Engineer: The target is acylphosphatase: MKRLRIRISGKVQGVFYRASAQAKAKELGLNGWVQNEEGGSVLIEAEGEDQKLQRMVEWCQVGPGAAQVEQVETQEVQPQGVSGFEVRR

The starting nanobody, numbered sequentially along its chain, is: QVQLVESGGGLVQAGGSLRLSCAASGFTVSDEVFAWFRRAPGKEREFVAAITPPGSRTFYTDSVKGRFTISRDHAKNTVSLQMNSLRPEDTAVYYCAAGVRKLVGTKTVYTRYWGQGTRVTVSA

Predicted structure:
């Protein structure tokens, strides 16, 4: 069980990023949440199996088709043991 | 030093094919996410296709699915975009991009690097 905080920068808001991230996280069996940040970035916290987290980070560099990702930043944080993956504001 | 150099662009008639190539130096193509973007005259750059490690998982924008194929060649340290059934609306400058990983303190940062682009013109 590992948890990552993932910050995605670029043209990533208003392009269905959060809904797409939720769908991808559920496909991978990851729990956590995704939200927009003031300033235009998207923030994700995802927890689960290490290999699945790596696949999530790779997807985050691509995003949905309308996204233009310029940077992805990850940091390991303490797992919280949550279930489900929600879209936050 | 990271460098990306595209080649293979040119003029082709609608229905034709082209294969673009992106040569990478300063890093190994097998370890990073690669993408192709394109910029049509008067428009913003838009996503076309991406390939991710390991296993070469691929992603495509809807308008090119079934026509374009992204692939990588580990031996040549290159990424390719095979473009079939080309349409006039595919006319654009095509850019190769890679997300290159760097450790910064306790964080891992993937920063996008761009090539200079190769022009593709599809005539009716």
């Amino acid at each position: 069980m590992k948890r990552l905080r993932i910050r995605i920068s670029g043209k990533v808001q208003g392009v269905f990023y959060r809904a797409s991230a939720q769908a991808k996280a559920k496909e991978l069996g990851l729990n956590g949440w995704v939200q927009n940040e003031e300033g235009g970035s998207v923030l994700i916290e995802a927890e689960g199996e290490d290999q699945k987290l790596q696949r999530m980070v790779e997807w985050c560099q691509v995003g949905p088709g309308a996204a233009q990702v310029e940077q992805v930043e990850t940091q390991e944080v303490q797992p919280q043991g949550v279930s489900g993956f929600e879209v936050r504001r | 030093q990271v460098q990306l150099v595209e080649s293979g662009g040119g003029l082709v008639q609608a229905g034709g094919s082209l294969r673009l190539s992106c040569a990478a130096s300063g890093f190994t193509v097998s370890d990073e996410v690669f993408a192709w973007f394109r910029r049509a005259p008067g428009k913003e750059r838009e996503f076309v296709a991406a390939i991710t490690p390991p296993g070469s998982r691929t992603f495509y924008t809807d308008s090119v699915k079934g026509r374009f194929t992204i692939s990588r060649d580990h031996a040549k340290n290159t990424v390719s975009l095979q473009m079939n059934s080309l349409r006039p609306e595919d006319t654009a400058v095509y850019y190769c991009a890679a997300g290159v990983r760097k450790l910064v303190g306790t964080k891992t940062v993937y920063t996008r690097y761009w090539g200079q682009g190769t022009r593709v013109t599809v005539s009716a």

Analyst: All structures and binding outcomes here are computational estimates, and none has been measured.

Engineer: Quick sanity check on the binder's lysine 107 to serine, in CDR3: gain, loss, or wash?

Analyst: A predicted wash. Serine trades a salt bridge with target Glu73 for a hydrogen bond and loses contact with Gln75, but also removes a positive charge near target Arg7. Those effects may offset each other. The start remains the reference.

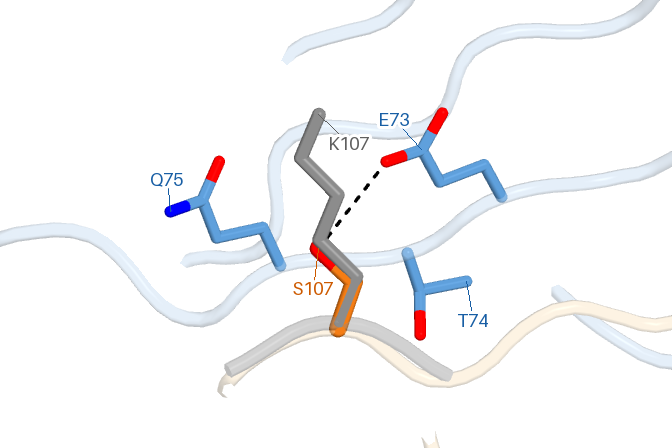
Lysine 107 to serine, with the old side chain gray, the new one orange, and target Glu73, Thr74 and Gln75 blue. Throughout, dashed lines are the polar contacts of just the one model drawn; only those that persist from model to model count as bonds in the text.

Engineer: Up, down, or flat: how does proline 54 to threonine, in CDR2, affect binding?

Analyst: Up, as predicted binding goes. Proline only grazes Glu58 on a target helix. Threonine rests against target Arg55 and makes two hydrogen bonds to Glu58, one through backbone. Unlike proline, it has a backbone NH and a hydroxyl to offer a carboxylate, which probably helps. This candidate becomes the reference.

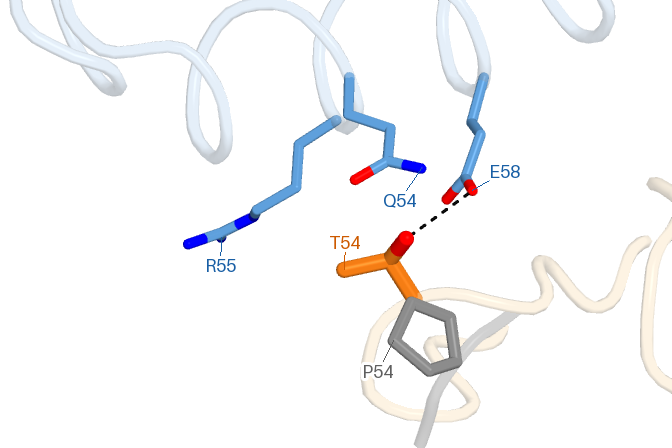
Proline 54 to threonine, beside target Gln54, Arg55 and Glu58.

Engineer: Would glycine 99 to tyrosine, in CDR3, disrupt binding?

Analyst: No, it enhances predicted binding. Glycine hardly reaches target Gln61, whereas tyrosine lies against Gln61 and Val69 and hydrogen-bonds to both backbones. Binder Arg112 gives up its own bond to the Gln61 backbone and gains a salt bridge with target Glu70. Filling empty space between helix and strand is a plausible reason. The swap carries forward.

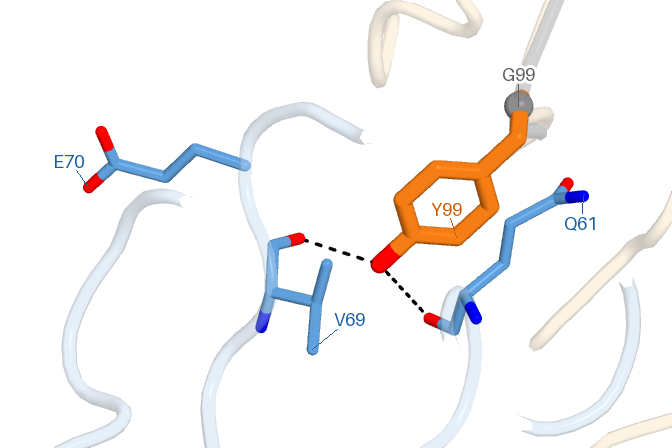
Glycine 99 to tyrosine, beside target Gln61, Val69 and Glu70.

Engineer: Does tyrosine 110 to asparagine, in CDR3, favour or disfavour binding?

Analyst: Neither, in the predictions. Asparagine loses the ring's packing against target Val57 and Val72, but still touches Gln61 and keeps the backbone hydrogen bond with Val72. That strand pairing may matter more than the ring. The reference keeps tyrosine.

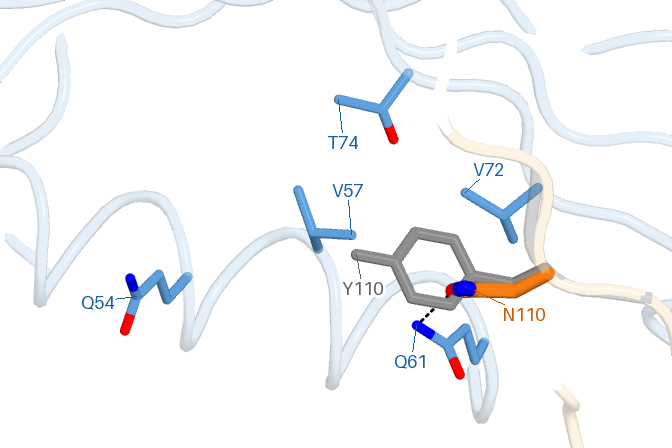
Tyrosine 110 to asparagine, with target Val57, Gln61 and Val72.

Engineer: Valine 109 to histidine, next door: gain, loss, or wash?

Analyst: A computed wash. Valine leans on target Gln71, while histidine instead contacts and hydrogen-bonds to Glu73, and binder Thr111 picks up a bond to Gln71. These polar contacts may merely replace bonds to water. Valine stays.

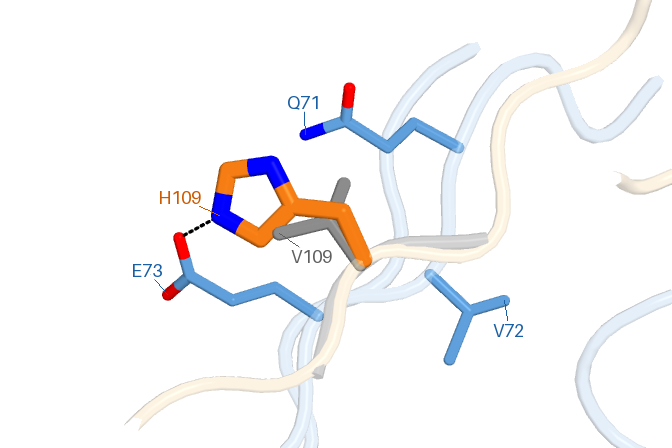
Valine 109 to histidine, with target Gln71, Val72 and Glu73.

Engineer: Up, down, or flat for phenylalanine 34 to methionine in CDR1, together with arginine 57 to glutamate in CDR2?

Analyst: Predicted binding goes up. Neither residue at 34 contacts the target steadily. Binder Arg57 sits near the like-charged target Arg55, whereas glutamate forms salt bridges with Arg55 and Lys24, despite approaching target Glu27. Relief of the arginine repulsion could explain it, though this candidate cannot separate the swaps. Both enter the reference.

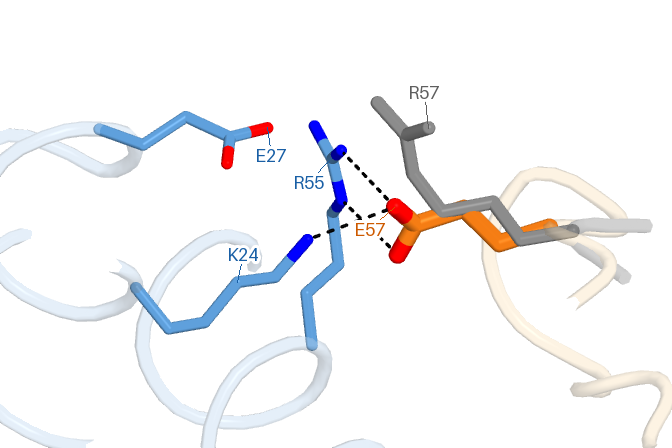
Arginine 57 to glutamate, with target Lys24, Glu27 and Arg55.

Engineer: Would threonine 108 to serine, in CDR3, disrupt binding?

Analyst: No, modelled binding looks undisturbed. Both residues pair backbone to backbone with target Thr74, which needs no methyl group. Binder Lys107 also ends up away from target Arg7, without evident benefit. The reference stands.

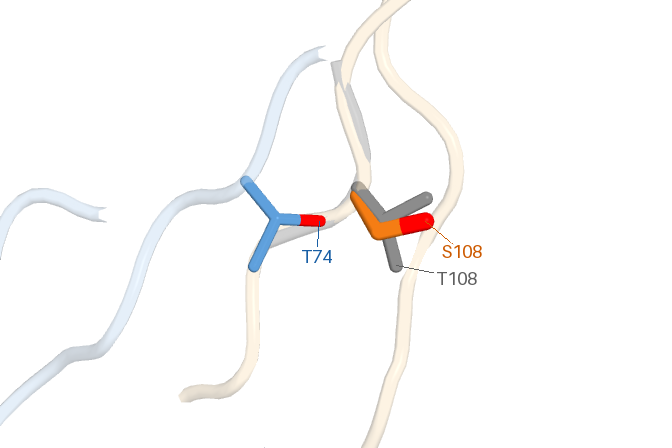
Threonine 108 to serine, beside target Thr74.

Engineer: Comment on whether threonine 108 to valine favours or disfavours binding.

Analyst: It is predicted to do neither. Valine replaces the hydroxyl with a methyl, and the backbone bond to target Thr74 persists, suggesting that the main chain does the work here. Threonine stays.

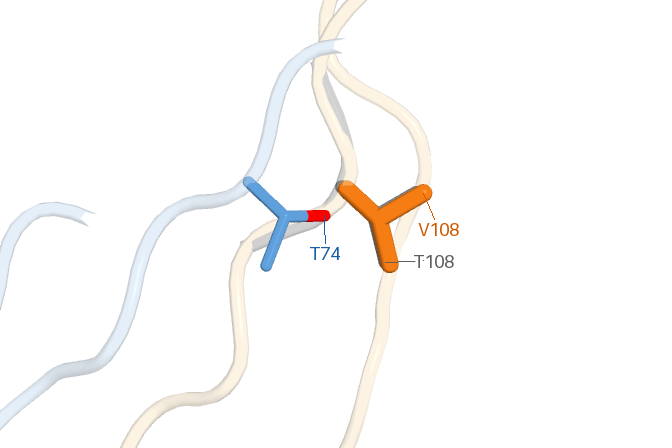
Threonine 108 to valine, beside target Thr74.

Engineer: Quick check on glycine 55 to glutamate in CDR2, plus lysine 107 to leucine: gain, loss, or wash?

Analyst: An expected wash. Glutamate adds a hydrogen bond to target Gln51 where glycine has no lasting contact, and binder Thr54 now touches Gln51 too. Leucine keeps contact with target Gln75 but sheds both the Glu73 interactions and the like charge near Arg7. Neither swap is kept.

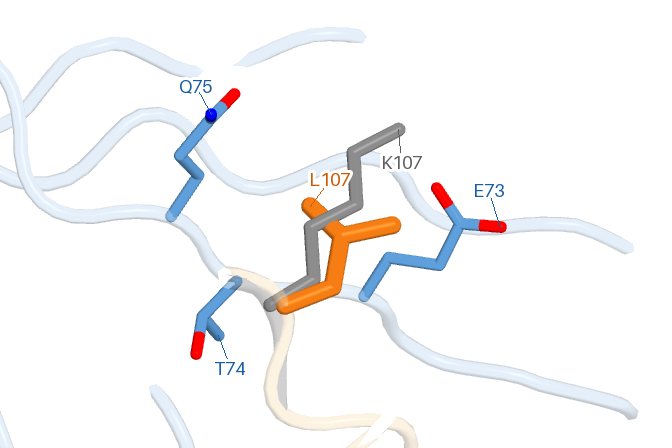
Lysine 107 to leucine, with target Glu73, Thr74 and Gln75.

Engineer: Up, down, or flat for valine 33 to isoleucine in CDR1, with threonine 52 to isoleucine in CDR2?

Analyst: Down, by prediction. Both positions keep their contacts with target Glu58, and Ile33 reaches Val62 as well as Gln61. But binder Ala50 loses Val62, binder Pro53 loses Glu58, and binder Thr54 loses its backbone bond to Glu58. Extra bulk may nudge CDR2 off the helix, though neither swap can be blamed alone. Both are dropped.

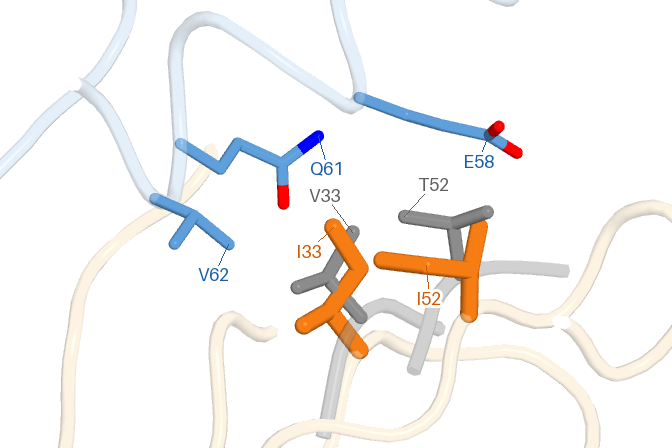
Valine 33 to isoleucine and threonine 52 to isoleucine, with target Glu58, Gln61 and Val62.

Engineer: Would arginine 112 to valine, in CDR3, disrupt binding?

Analyst: No, predicted binding holds. The salt bridge with target Glu70 and the bond to the Val69 backbone disappear, yet valine still packs against Glu70 and pairs with its backbone. Binder Val109 also gains contact with target Glu73. The charge seems dispensable, but the reference retains arginine.

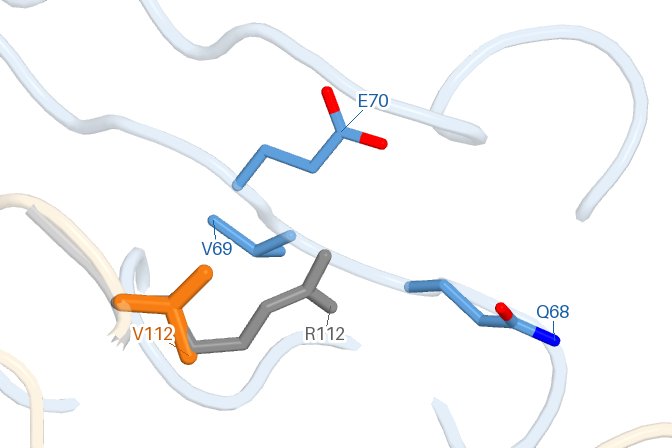
Arginine 112 to valine, with target Gln68, Val69 and Glu70.

Engineer: Does tyrosine 110 to phenylalanine favour or disfavour binding?

Analyst: Neither, as modelled. The ring still covers target Val57, Gln61 and Val72, and the backbone bond survives, so the hydroxyl appears unnecessary. Binder Lys107 is no longer close to target Arg7. The reference is unchanged.

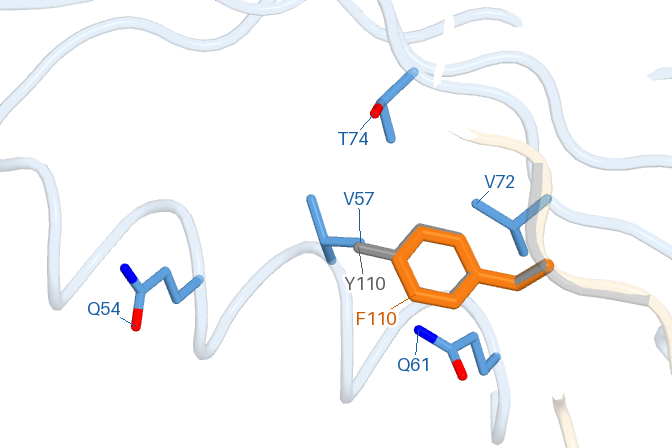
Tyrosine 110 to phenylalanine, with target Val57, Gln61 and Val72.

Engineer: Lysine 102 to arginine with lysine 107 to leucine, both in CDR3: gain, loss, or wash?

Analyst: A predicted wash. Position 102 has no stable target contact either way. Leucine again touches target Gln75 and gives up Glu73, further suggesting that this salt bridge brings little net benefit with target Arg7 nearby. Both lysines stay.

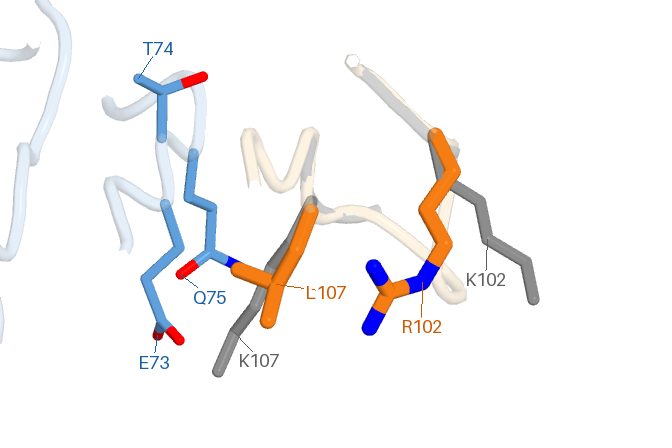
Lysine 107 to leucine and lysine 102 to arginine, with target Glu73, Thr74 and Gln75.

Engineer: Up, down, or flat for lysine 107 to serine, now on the current reference?

Analyst: Flat again in the predictions. Serine hydrogen-bonds to target Glu73 in place of the salt bridge and loses Gln75, while binder Val109 gains contact with Glu73. The swap is not adopted.

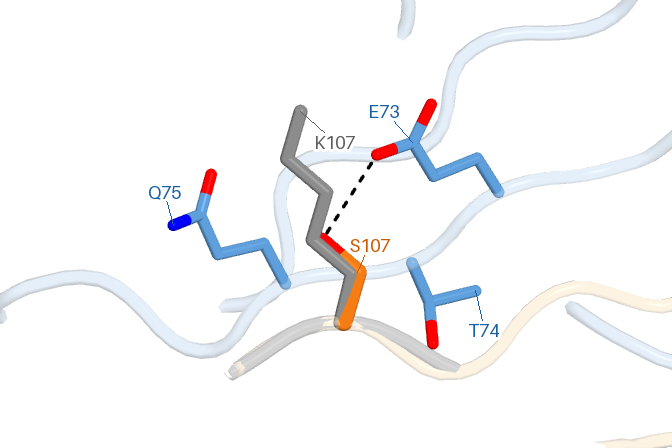
Lysine 107 to serine, with target Glu73, Thr74 and Gln75.

Engineer: Would threonine 54 to serine, plus leucine 103 to arginine in CDR3, disrupt binding?

Analyst: No, computed binding is about the same. Serine preserves the contact with target Arg55 and both hydrogen bonds to Glu58, consistent with the polar groups mattering more than the methyl. Neither residue at 103 engages the target steadily. The reference stands.

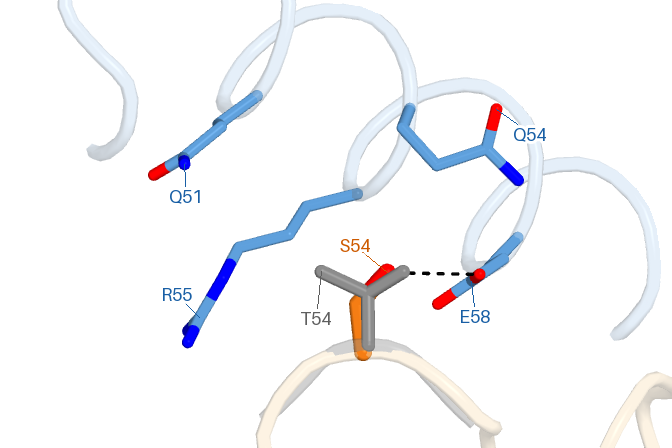
Threonine 54 to serine, with target Gln51, Gln54, Arg55 and Glu58.

Engineer: Comment on whether lysine 107 to threonine favours or disfavours binding.

Analyst: It is expected to do neither. Threonine loses the salt bridge but still touches target Glu73 and Gln75, adding a hydrogen bond to the latter, and binder Val109 reaches Glu73. This position seems to accept varied chemistry. Lysine stays.

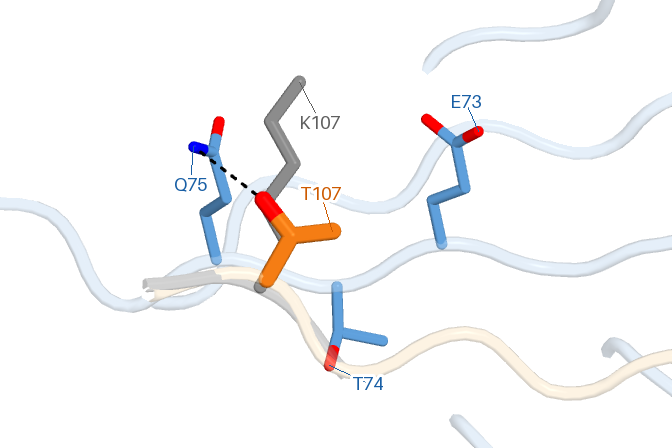
Lysine 107 to threonine, with target Glu73, Thr74 and Gln75.

Engineer: Quick check on glutamate 57 to aspartate with arginine 112 to tyrosine: gain, loss, or wash?

Analyst: A predicted loss. The shorter aspartate bridges to target Arg55 but no longer to Lys24. Tyrosine only skims target Gln61, Val69 and Glu70, losing arginine's bonds, including the backbone pairing with Glu70. Binder Ala50 also leaves target Val62, while binder Thr54 gains target Gln51. Since valine at 112 keeps that pairing and is tolerated, its loss is a reasonable suspect, but neither swap is isolated. Both are dropped.

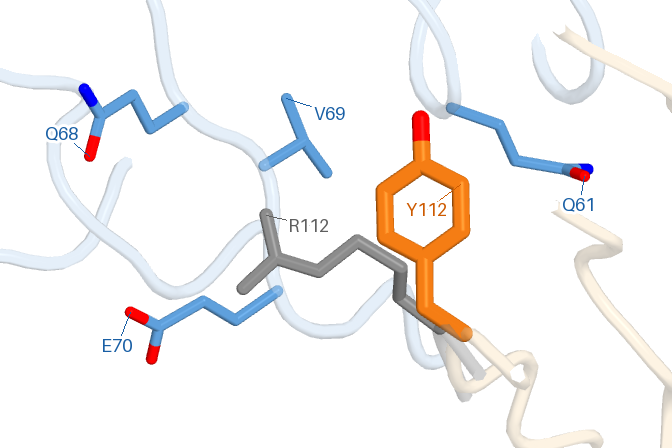
Arginine 112 to tyrosine, with target Gln61, Gln68, Val69 and Glu70.

Engineer: Up, down, or flat for tyrosine 99 to methionine?

Analyst: Flat, as modelled. Methionine lies against target Gln61 and Gln71 without tyrosine's hydrogen bonds or Val69 contact, and binder Arg112 regains its bond to the Gln61 backbone. Occupying this space may count for more than which residue supplies the bond. Tyrosine stays.

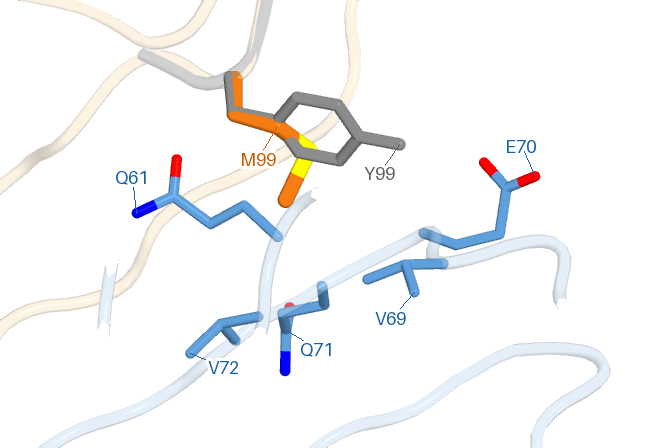
Tyrosine 99 to methionine, with target Gln61, Val69 and Gln71.

Engineer: Would glutamate 57 to tyrosine disrupt binding?

Analyst: No, predicted binding looks undisturbed. Both salt bridges go, as does the like charge near target Glu27, and tyrosine packs against and hydrogen-bonds to target Arg55. A negative charge therefore seems optional, and avoiding a positive one may matter more. Glutamate stays.

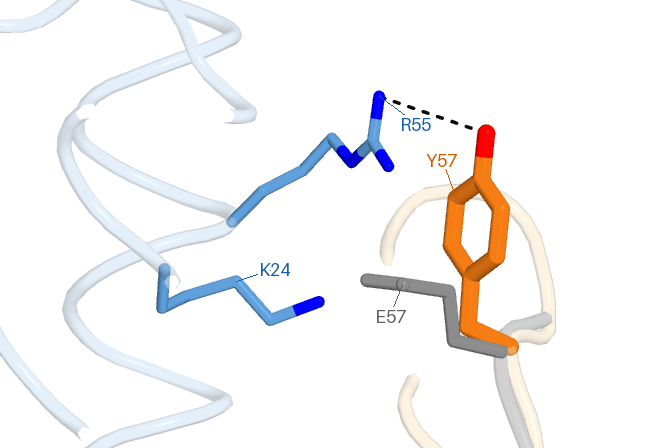
Glutamate 57 to tyrosine, with target Lys24 and Arg55.

Engineer: Which candidate ranks best overall?

Analyst: The reference carrying phenylalanine 34 to methionine, proline 54 to threonine, arginine 57 to glutamate and glycine 99 to tyrosine. It ranks far above the start, with a confidently predicted interface.

Its sequence is: QVQLVESGGGLVQAGGSLRLSCAASGFTVSDEVMAWFRRAPGKEREFVAAITPTGSETFYTDSVKGRFTISRDHAKNTVSLQMNSLRPEDTAVYYCAAYVRKLVGTKTVYTRYWGQGTRVTVSA

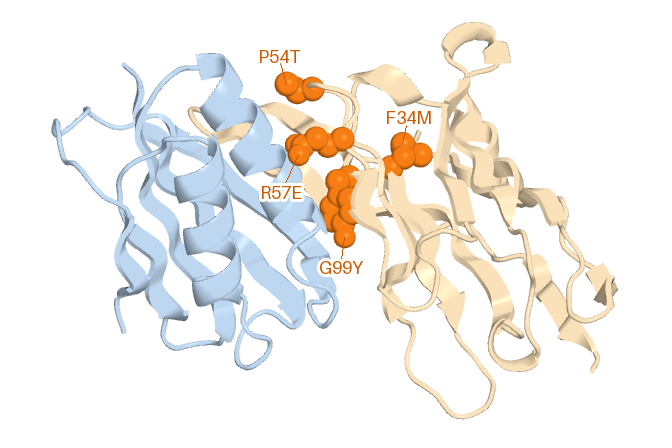
The whole final complex, with the target pale blue, the binder pale orange and side chains that differ from the start as orange spheres.

Engineer: What does this target want from a binder?

Analyst: Along the target helix, the predictions favour a small hydroxyl residue at binder position 54 to bond with target Glu58, and glutamate or tyrosine at 57 to partner target Arg55. Binder Val33, Phe47, Ala50, Thr52, Pro53 and Phe59 supply the surrounding packing. At 99, they favour a substantial side chain, tyrosine or methionine, against target Gln61.

Along the target strand, they favour keeping binder positions 108, 110 and 112 paired with the backbones of target Thr74, Val72 and Glu70. Side chains from binder 107 to 110 tolerate change, though no swap there brings a clear predicted gain.

The predictions argue against proline at 54, glycine at 99 and probably arginine at 57. They also disfavour isoleucines at 33 and 52 together, and aspartate at 57 combined with tyrosine at 112. Both pairs cost a backbone hydrogen bond, so those bonds look more worth protecting than any single salt bridge.